# A minibinder on thioredoxin, one side chain at a time

The starting design was a helical minibinder of 87 residues, set against a thioredoxin from Alphaproteobacteria. Nothing was tested at the bench: the structures and all effects on binding are a model's predictions.

Target sequence: MKEVTDATFKSEVLNSGKPVLVKFGAEWCGPCRMLAPILEEVLAAESANFGIVSVDVDNCPKISAEYGIQSLPTMILFKGGENVAQFMGMMQKEDVISRVKEVI

Starting binder: RRFEELSGLTLAELERRAAEARARGASLDDPEQFQEAQRDPEFAEDVALARQAYREYKEEHGDKEAARRRLRAMVEIMFGDFLLRQQ

Predicted structure:
Amino acid sequence: MKEVTDATFKSEVLNSGKPVLVKFGAEWCGPCRMLAPILEEVLAAESANFGIVSVDVDNCPKISAEYGIQSLPTMILFKGGENVAQFMGMMQKEDVISRVKEVI
Amino acid sequence: RRFEELSGLTLAELERRAAEARARGASLDDPEQFQEAQRDPEFAEDVALARQAYREYKEEHGDKEAARRRLRAMVEIMFGDFLLRQQ
Repeated sequence: MKEVTDATFKSEVLNSGKPVLVKFGAEWCGPCRMLAPILEEVLAAESANFGIVSVDVDNCPKISAEYGIQSLPTMILFKGGENVAQFMGMMQKEDVISRVKEVI
Repeated sequence: RRFEELSGLTLAELERRAAEARARGASLDDPEQFQEAQRDPEFAEDVALARQAYREYKEEHGDKEAARRRLRAMVEIMFGDFLLRQQ
């Protein structure tokens, strides 16, 4: 799962040719670390339908502030460069897939 | 202010206090307690200050690993404080 930064967010997320699920997390966040392997499984199953990238909120203050990230983990789904859905807290693989597919 | 007290400590002292907090049950791996802590205004404010200090330390010293270790230790201590306030 690719990590994007304040410098690469526009090209990797906003200008993507397909929907992108963005996971916001931090190294000190245990649930964020537990969510990472779940999202790798989702990506393996759904890579034709949407991408998944990560943002480290401690290294990306601009993006974190722009989207008002106040709790971790938070996932935001971007479609056509627009924030179209948000998911907060831990989620299981099947829940991620079903909720994302409802929107894309 | 807890952040002000912690910001003046060495990495070794921070990590020692973080280990003490973990020994008392302050694990950042508990999703439910961690989510509740994020709703606590005192914890949220202290973490925000610690995150800003992390970025400043990294810029000033160029030592990303030391900055990360400081941040993690501070958050563990602050989480331990949150858990104690819940008793």

The binder sat around the target's W28, with its own L28, F34, V47, L71, R72 and V75 against that tryptophan. A binder loop ran past target G30 and R33, while helix 3 lay on target P31 and reached toward S71 and L72. Helix 4 followed the target's V57 to P61 stretch, and helix 5 came in beside target E27 and W28.

## Helix 3 and the target's methionines

Round 1 tried Q35E in helix 3, and predicted binding was essentially unchanged. The glutamine had only grazed target S71, L72 and G89, and the glutamate did no more than brush G89 and M90. The added charge found no partner, and the starting design remained the current lead.

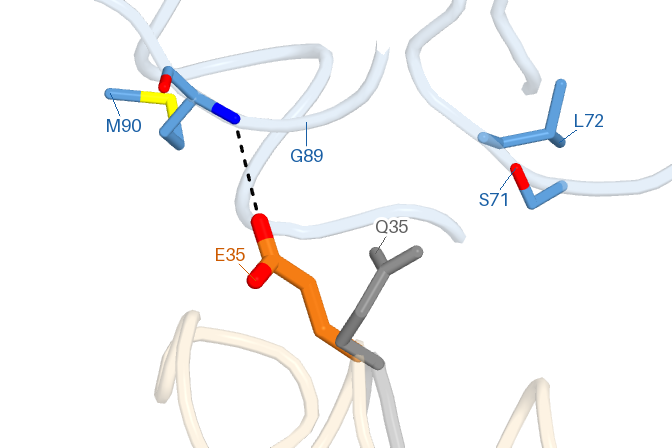
Q35E near target S71, L72, G89 and M90, with the old side chain in gray, the new one in orange and target residues in blue. The close-ups each come from a single predicted structure, whose polar contacts are dashed; the discussion ignores those that don't recur across predictions.

In round 2, P31V made the modelled interaction stronger. The binder's proline had rested only on the target's own P31. Valine kept that contact and also reached target M34 and M90, so its branched hydrocarbon side chain probably covered this nonpolar patch better. The variant became the current lead.

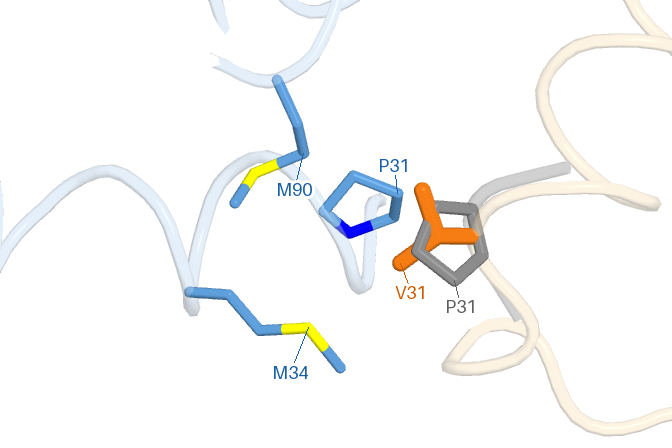
Binder P31V beside target P31, M34 and M90.

Round 3 returned to Q35E, now alongside V31, for a predicted gain. Where the glutamine had skimmed target P31, L72, P73 and G89, the glutamate formed a hydrogen bond to the backbone of target M90. The neighboring valine may have shifted helix 3 enough to bring that bond within reach, a reminder that a substitution's effect depends on its surroundings. E35 was carried forward.

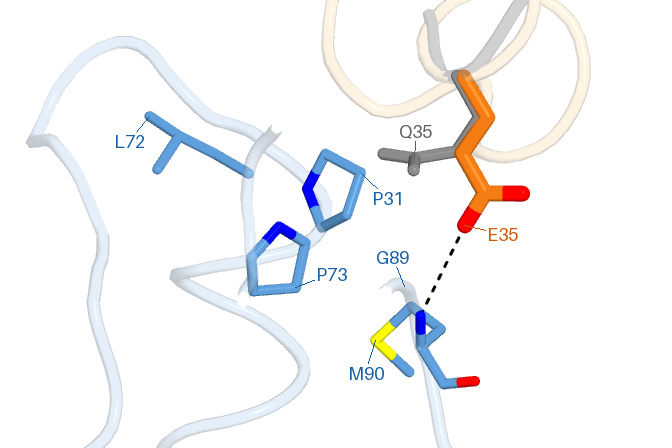
Q35E among target P31, L72, P73, G89 and M90.

## The loop beside target W28

L28I, in round 4, was expected to hurt. Like the leucine, isoleucine leaned on target W28 and made a backbone-to-backbone hydrogen bond with target G30. The contacts therefore leave the loss unexplained, and the current lead kept its leucine.

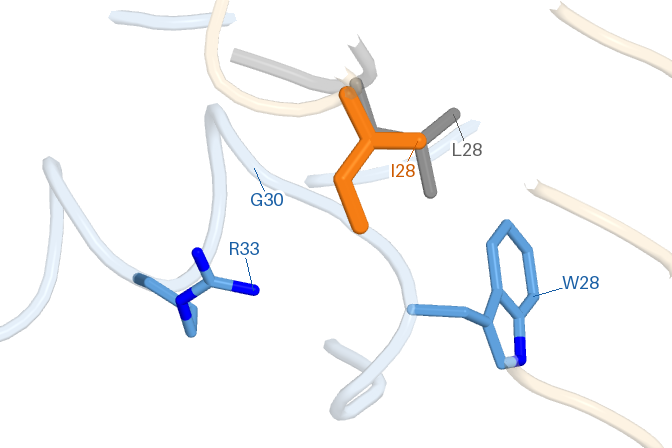
L28I next to target W28, G30 and R33.

Round 5 put L28T in the same loop, with no appreciable change in predicted affinity. Threonine gave up the packing on target W28 but still hydrogen-bonded to the backbone of G30. Elsewhere, binder D29, R55 and K58 lost touch with target M34, P61 and N59, respectively. A large hydrophobic side chain was apparently optional here, but the substitution was not kept.

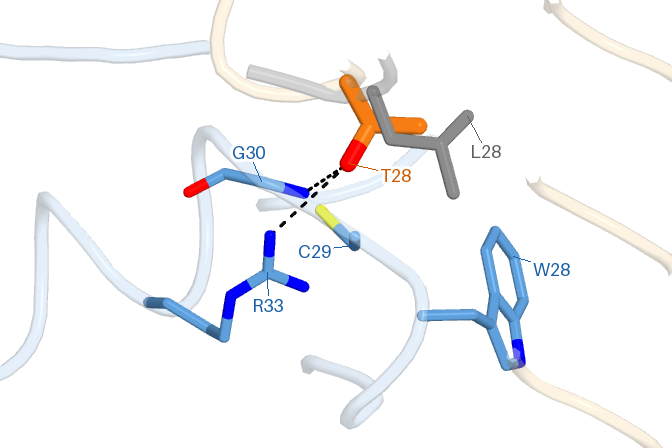
L28T with target W28, C29, G30 and R33.

With L28F in round 6, the modelled interaction got much weaker. Phenylalanine still lay against target W28, but the backbone hydrogen bond to G30 disappeared, as did the salt bridge from binder D29 to target R33. The bulky ring may have pushed the loop out of position. L28 stayed.

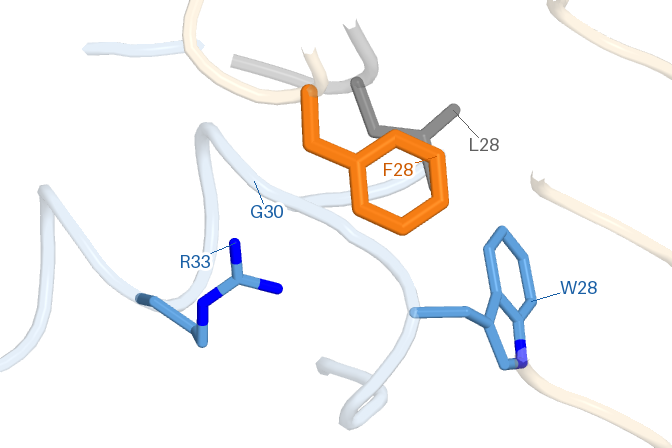
L28F beside target W28, G30 and R33.

## Polar contacts from helix 3 and the loop

Round 7 tested Q38N in helix 3 and brought a large predicted loss. The glutamine had nestled against target S71 and L72 and hydrogen-bonded to the L72 backbone. With asparagine, the model could not place the binder reliably. The same amide on a side chain one carbon shorter plausibly falls short of that backbone, and Q38 was retained.

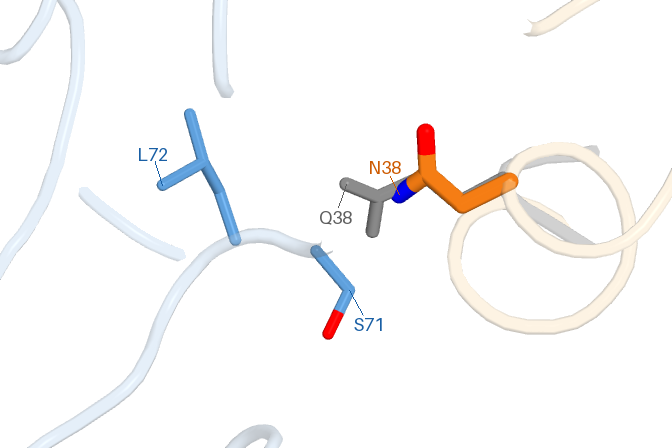
Q38N near target S71 and L72.

L28E left predicted binding about level in round 8. The leucine's contacts with target W28 and G30 gave way to packing and a salt bridge with target R33. Binder D29 lost its own bridge to that arginine, while binder R51 and R55 slipped off target V57 and P61. Glutamate seems to have taken over the job of pairing with R33, which could explain why it was tolerated when phenylalanine was not. The current lead stood.

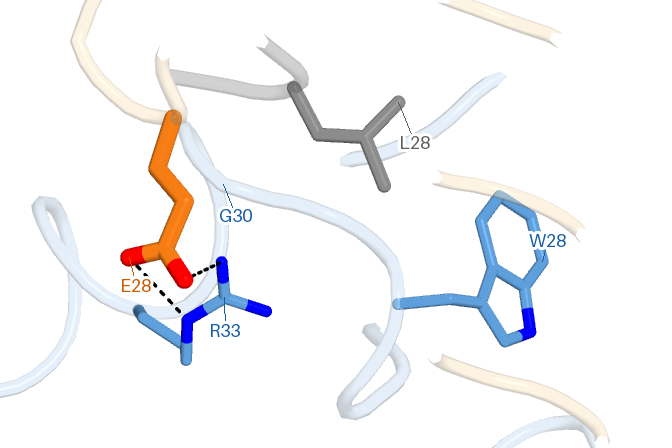
L28E with target W28, G30 and R33.

## Helix 4 and the neighboring contacts

Round 9 made Y54F in helix 4, a substitution expected to reduce affinity. Both rings rested on target D58, but only tyrosine hydrogen-bonded to target N59. Since the two residues differ by just a hydroxyl, that bond is the likely reason tyrosine fared better on this polar stretch. Y54 was kept.

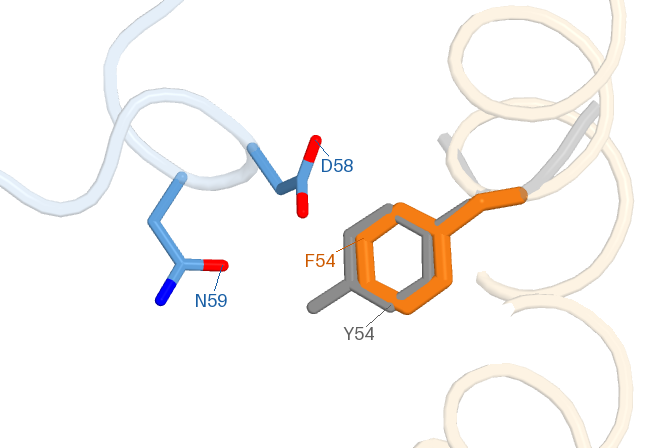
Y54F against target D58 and N59.

In round 10, Q38Y was predicted to hurt badly. No dependable arrangement of the complex emerged to replace the one in which glutamine gripped target S71 and L72. Taken with the asparagine result, this suggests a site that needs both glutamine's reach and its slim, hydrogen-bonding tip. Tyrosine was discarded.

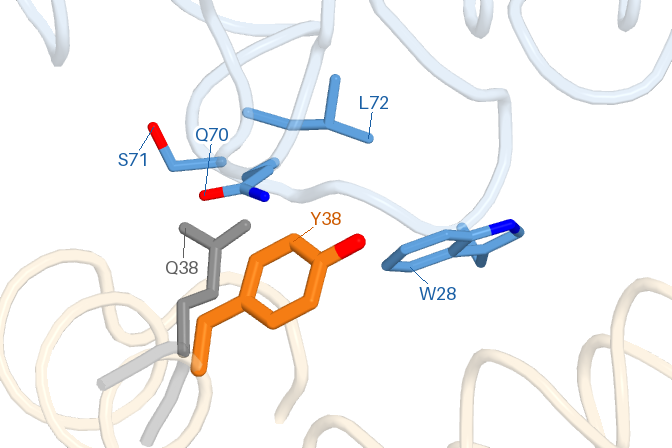
Q38Y among target W28, Q70, S71 and L72.

D29V followed in round 11 and was expected to reduce affinity sharply. The loop aspartate had formed a salt bridge with target R33 and touched M34, whereas the valine variant's placement was too uncertain to read contacts from. Valine cannot pair with arginine, and unlike in L28E, no new acid was there to stand in. That probably accounts for the loss, and D29 remained.

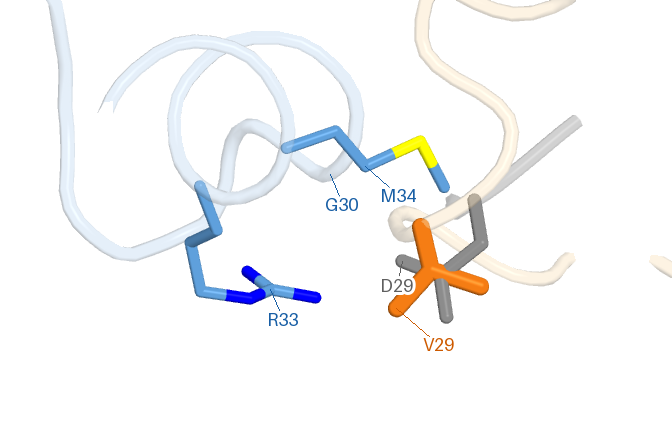
D29V, laid onto the earlier design's pose, near target G30, R33 and M34.

Round 12 introduced R51Y in helix 4, and the predicted loss was severe. Arginine had lain against target W28 and V57, hydrogen-bonded to the V57 backbone and formed a salt bridge with D58. The tyrosine variant had no trustworthy binding mode. A stiff, neutral ring presumably cannot replace a long, flexible side chain with a positive tip, so R51 stayed.

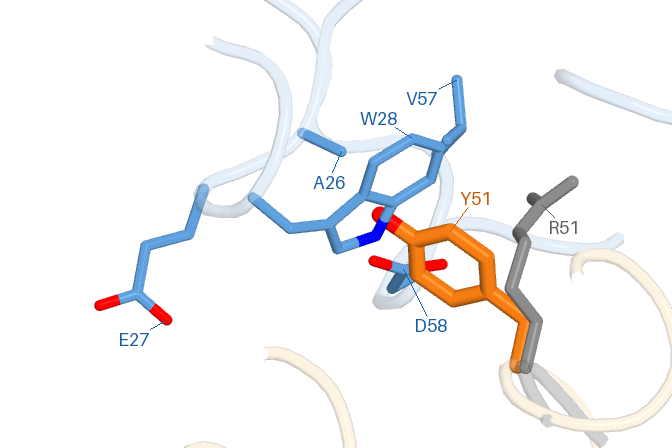
R51Y, laid onto the earlier design's pose, with target A26, E27, W28, V57 and D58.

## Helices 4 and 5 along target W28 to N59

L71M in helix 5 made the modelled interaction far weaker in round 13. Methionine touched target W28 just as leucine had, although binder R51 lost its contact with that ring. The visible change is small for so large an effect. Leucine's branched shape may organize the packing around the tryptophan better, and it was retained.

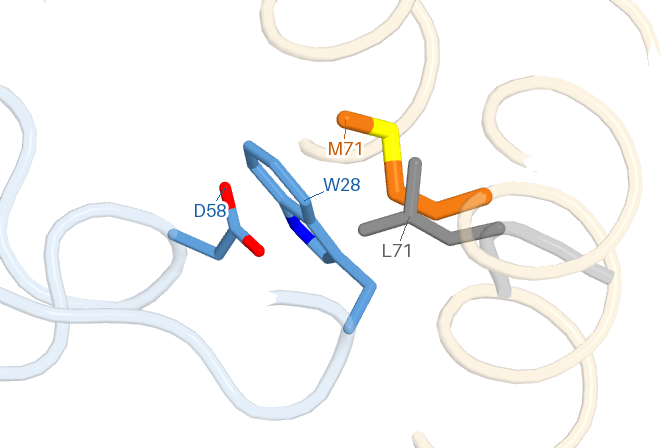
L71M beside target W28 and D58.

Round 14 tried R51H, with a steep predicted loss. In place of arginine's network with target W28, V57 and D58, the model offered no convincing docked position. Histidine is shorter and mostly uncharged at neutral pH, so like tyrosine it probably could not supply the salt bridge to D58. The current lead was unchanged.

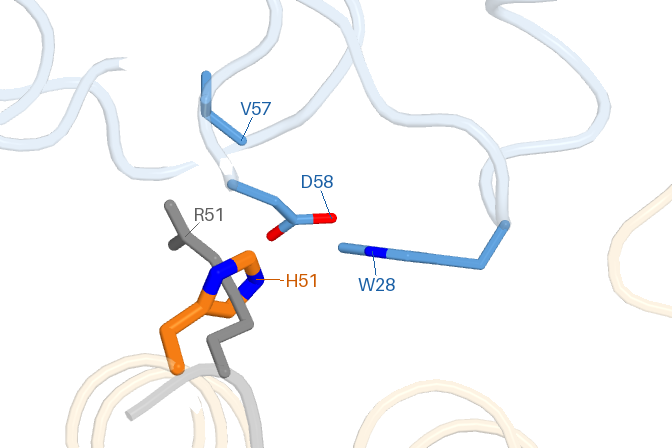
R51H near target W28, V57 and D58.

In round 15, K64E in helix 5 was expected to enhance affinity. Lysine had hardly reached target N59, but glutamate hydrogen-bonded to it. Binder Y54 also settled against N59 and binder R68 gained a salt bridge with target D56, while binder E35 lost its bond to target M90. The benefit may have come from this wider adjustment as much as from the glutamate's own bond. This variant became the current lead.

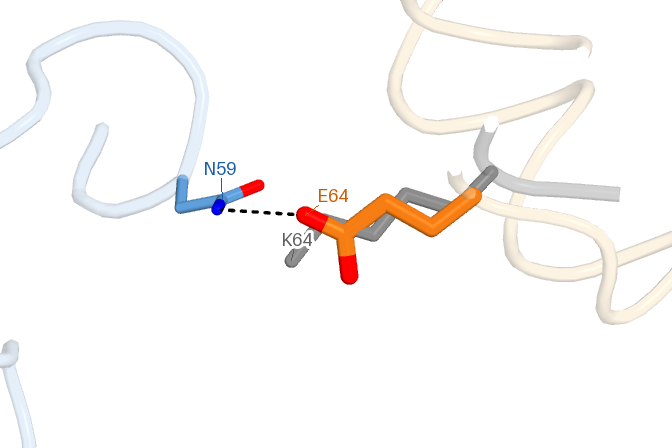
K64E next to target N59.

## The loop and helix 3 around target W28

Round 16 revisited L28F with E64 in place, and it was expected to hurt heavily. Phenylalanine lay on target G30, without leucine's W28 contact or backbone hydrogen bond. Binder D29 again lost its salt bridge to target R33, and binder Y54 and R72 came away from target N59 and W28. The repeat supports the idea that the ring disturbs the loop, and L28 was kept.

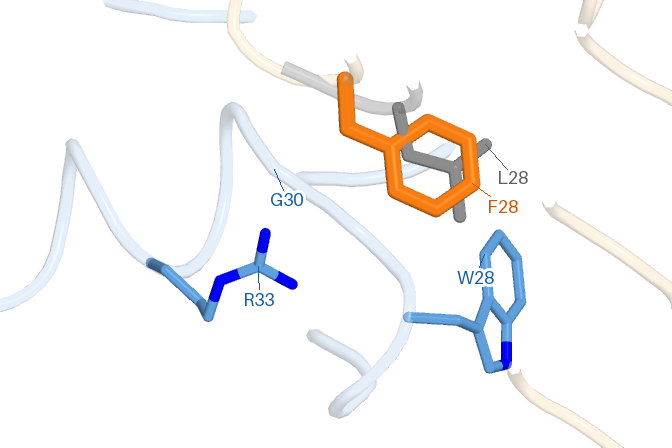
L28F with target W28, G30 and R33.

F34L, in helix 3, produced a predicted gain in round 17. Phenylalanine had covered target W28, C29 and P31, and leucine kept W28 and P31. In helix 4, binder R51 now pressed against target D58 and binder R55 hydrogen-bonded to its backbone. Meanwhile, binder V31 left target M34, and the hydrogen bonds from binder R51 to target V57 and binder E64 to target N59 were lost. The smaller side chain may have let the binder seat more comfortably, though such a mixed exchange does not settle the cause. L34 was carried forward.

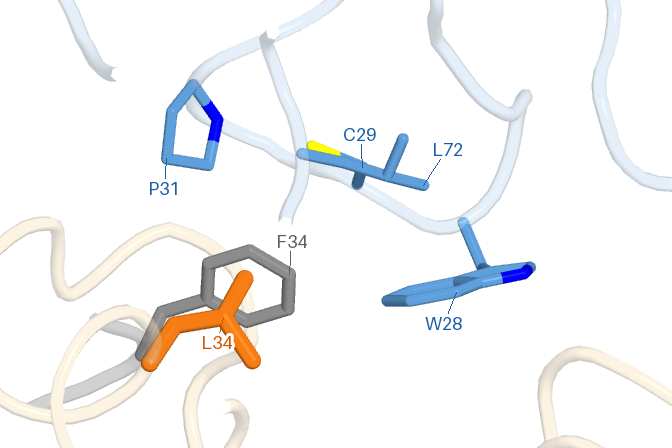
F34L among target W28, C29, P31 and L72.

## The resulting interface

The best design was P31V+F34L+Q35E+K64E. Its modelled interaction was far stronger than the starting design's, and the interface was predicted with confidence.

Final binder: RRFEELSGLTLAELERRAAEARARGASLDDVEQLEEAQRDPEFAEDVALARQAYREYKEEHGDEEAARRRLRAMVEIMFGDFLLRQQ

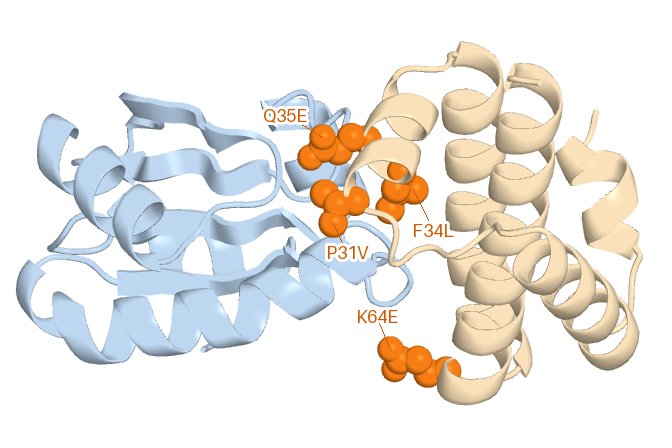
The whole final complex, with the target in pale blue, the binder in pale orange and side chains that differ from the start as orange spheres.

## What this target wants from a binder

The predictions favor a snug nonpolar surround for target W28, provided here by binder L28, L34, V47, L71 and V75 together with R72. Shape mattered, with leucine preferred to phenylalanine at binder position 34 and to methionine at 71. Valine suited binder position 31, over target P31 and M90.

Around that center, the model favors precisely placed polar groups. Binder position 38 wants glutamine to reach the backbone of target L72, position 51 wants arginine for target D58, and position 54 wants tyrosine's hydroxyl for target N59. Target R33 appears to need an acidic partner in the binder's loop, supplied by D29. Glutamates at binder positions 35 and 64 were each predicted to help when adopted, but the first depended on context and neither kept its hydrogen bond in the final model.

The predictions argue against phenylalanine or isoleucine at binder position 28, although threonine and glutamate were tolerated there. They also disfavor trading D29 for valine, Q38 for a shorter or aromatic residue, and R51 for a ring. Those substitutions at the three polar anchors each left the model unable to place the binder with confidence.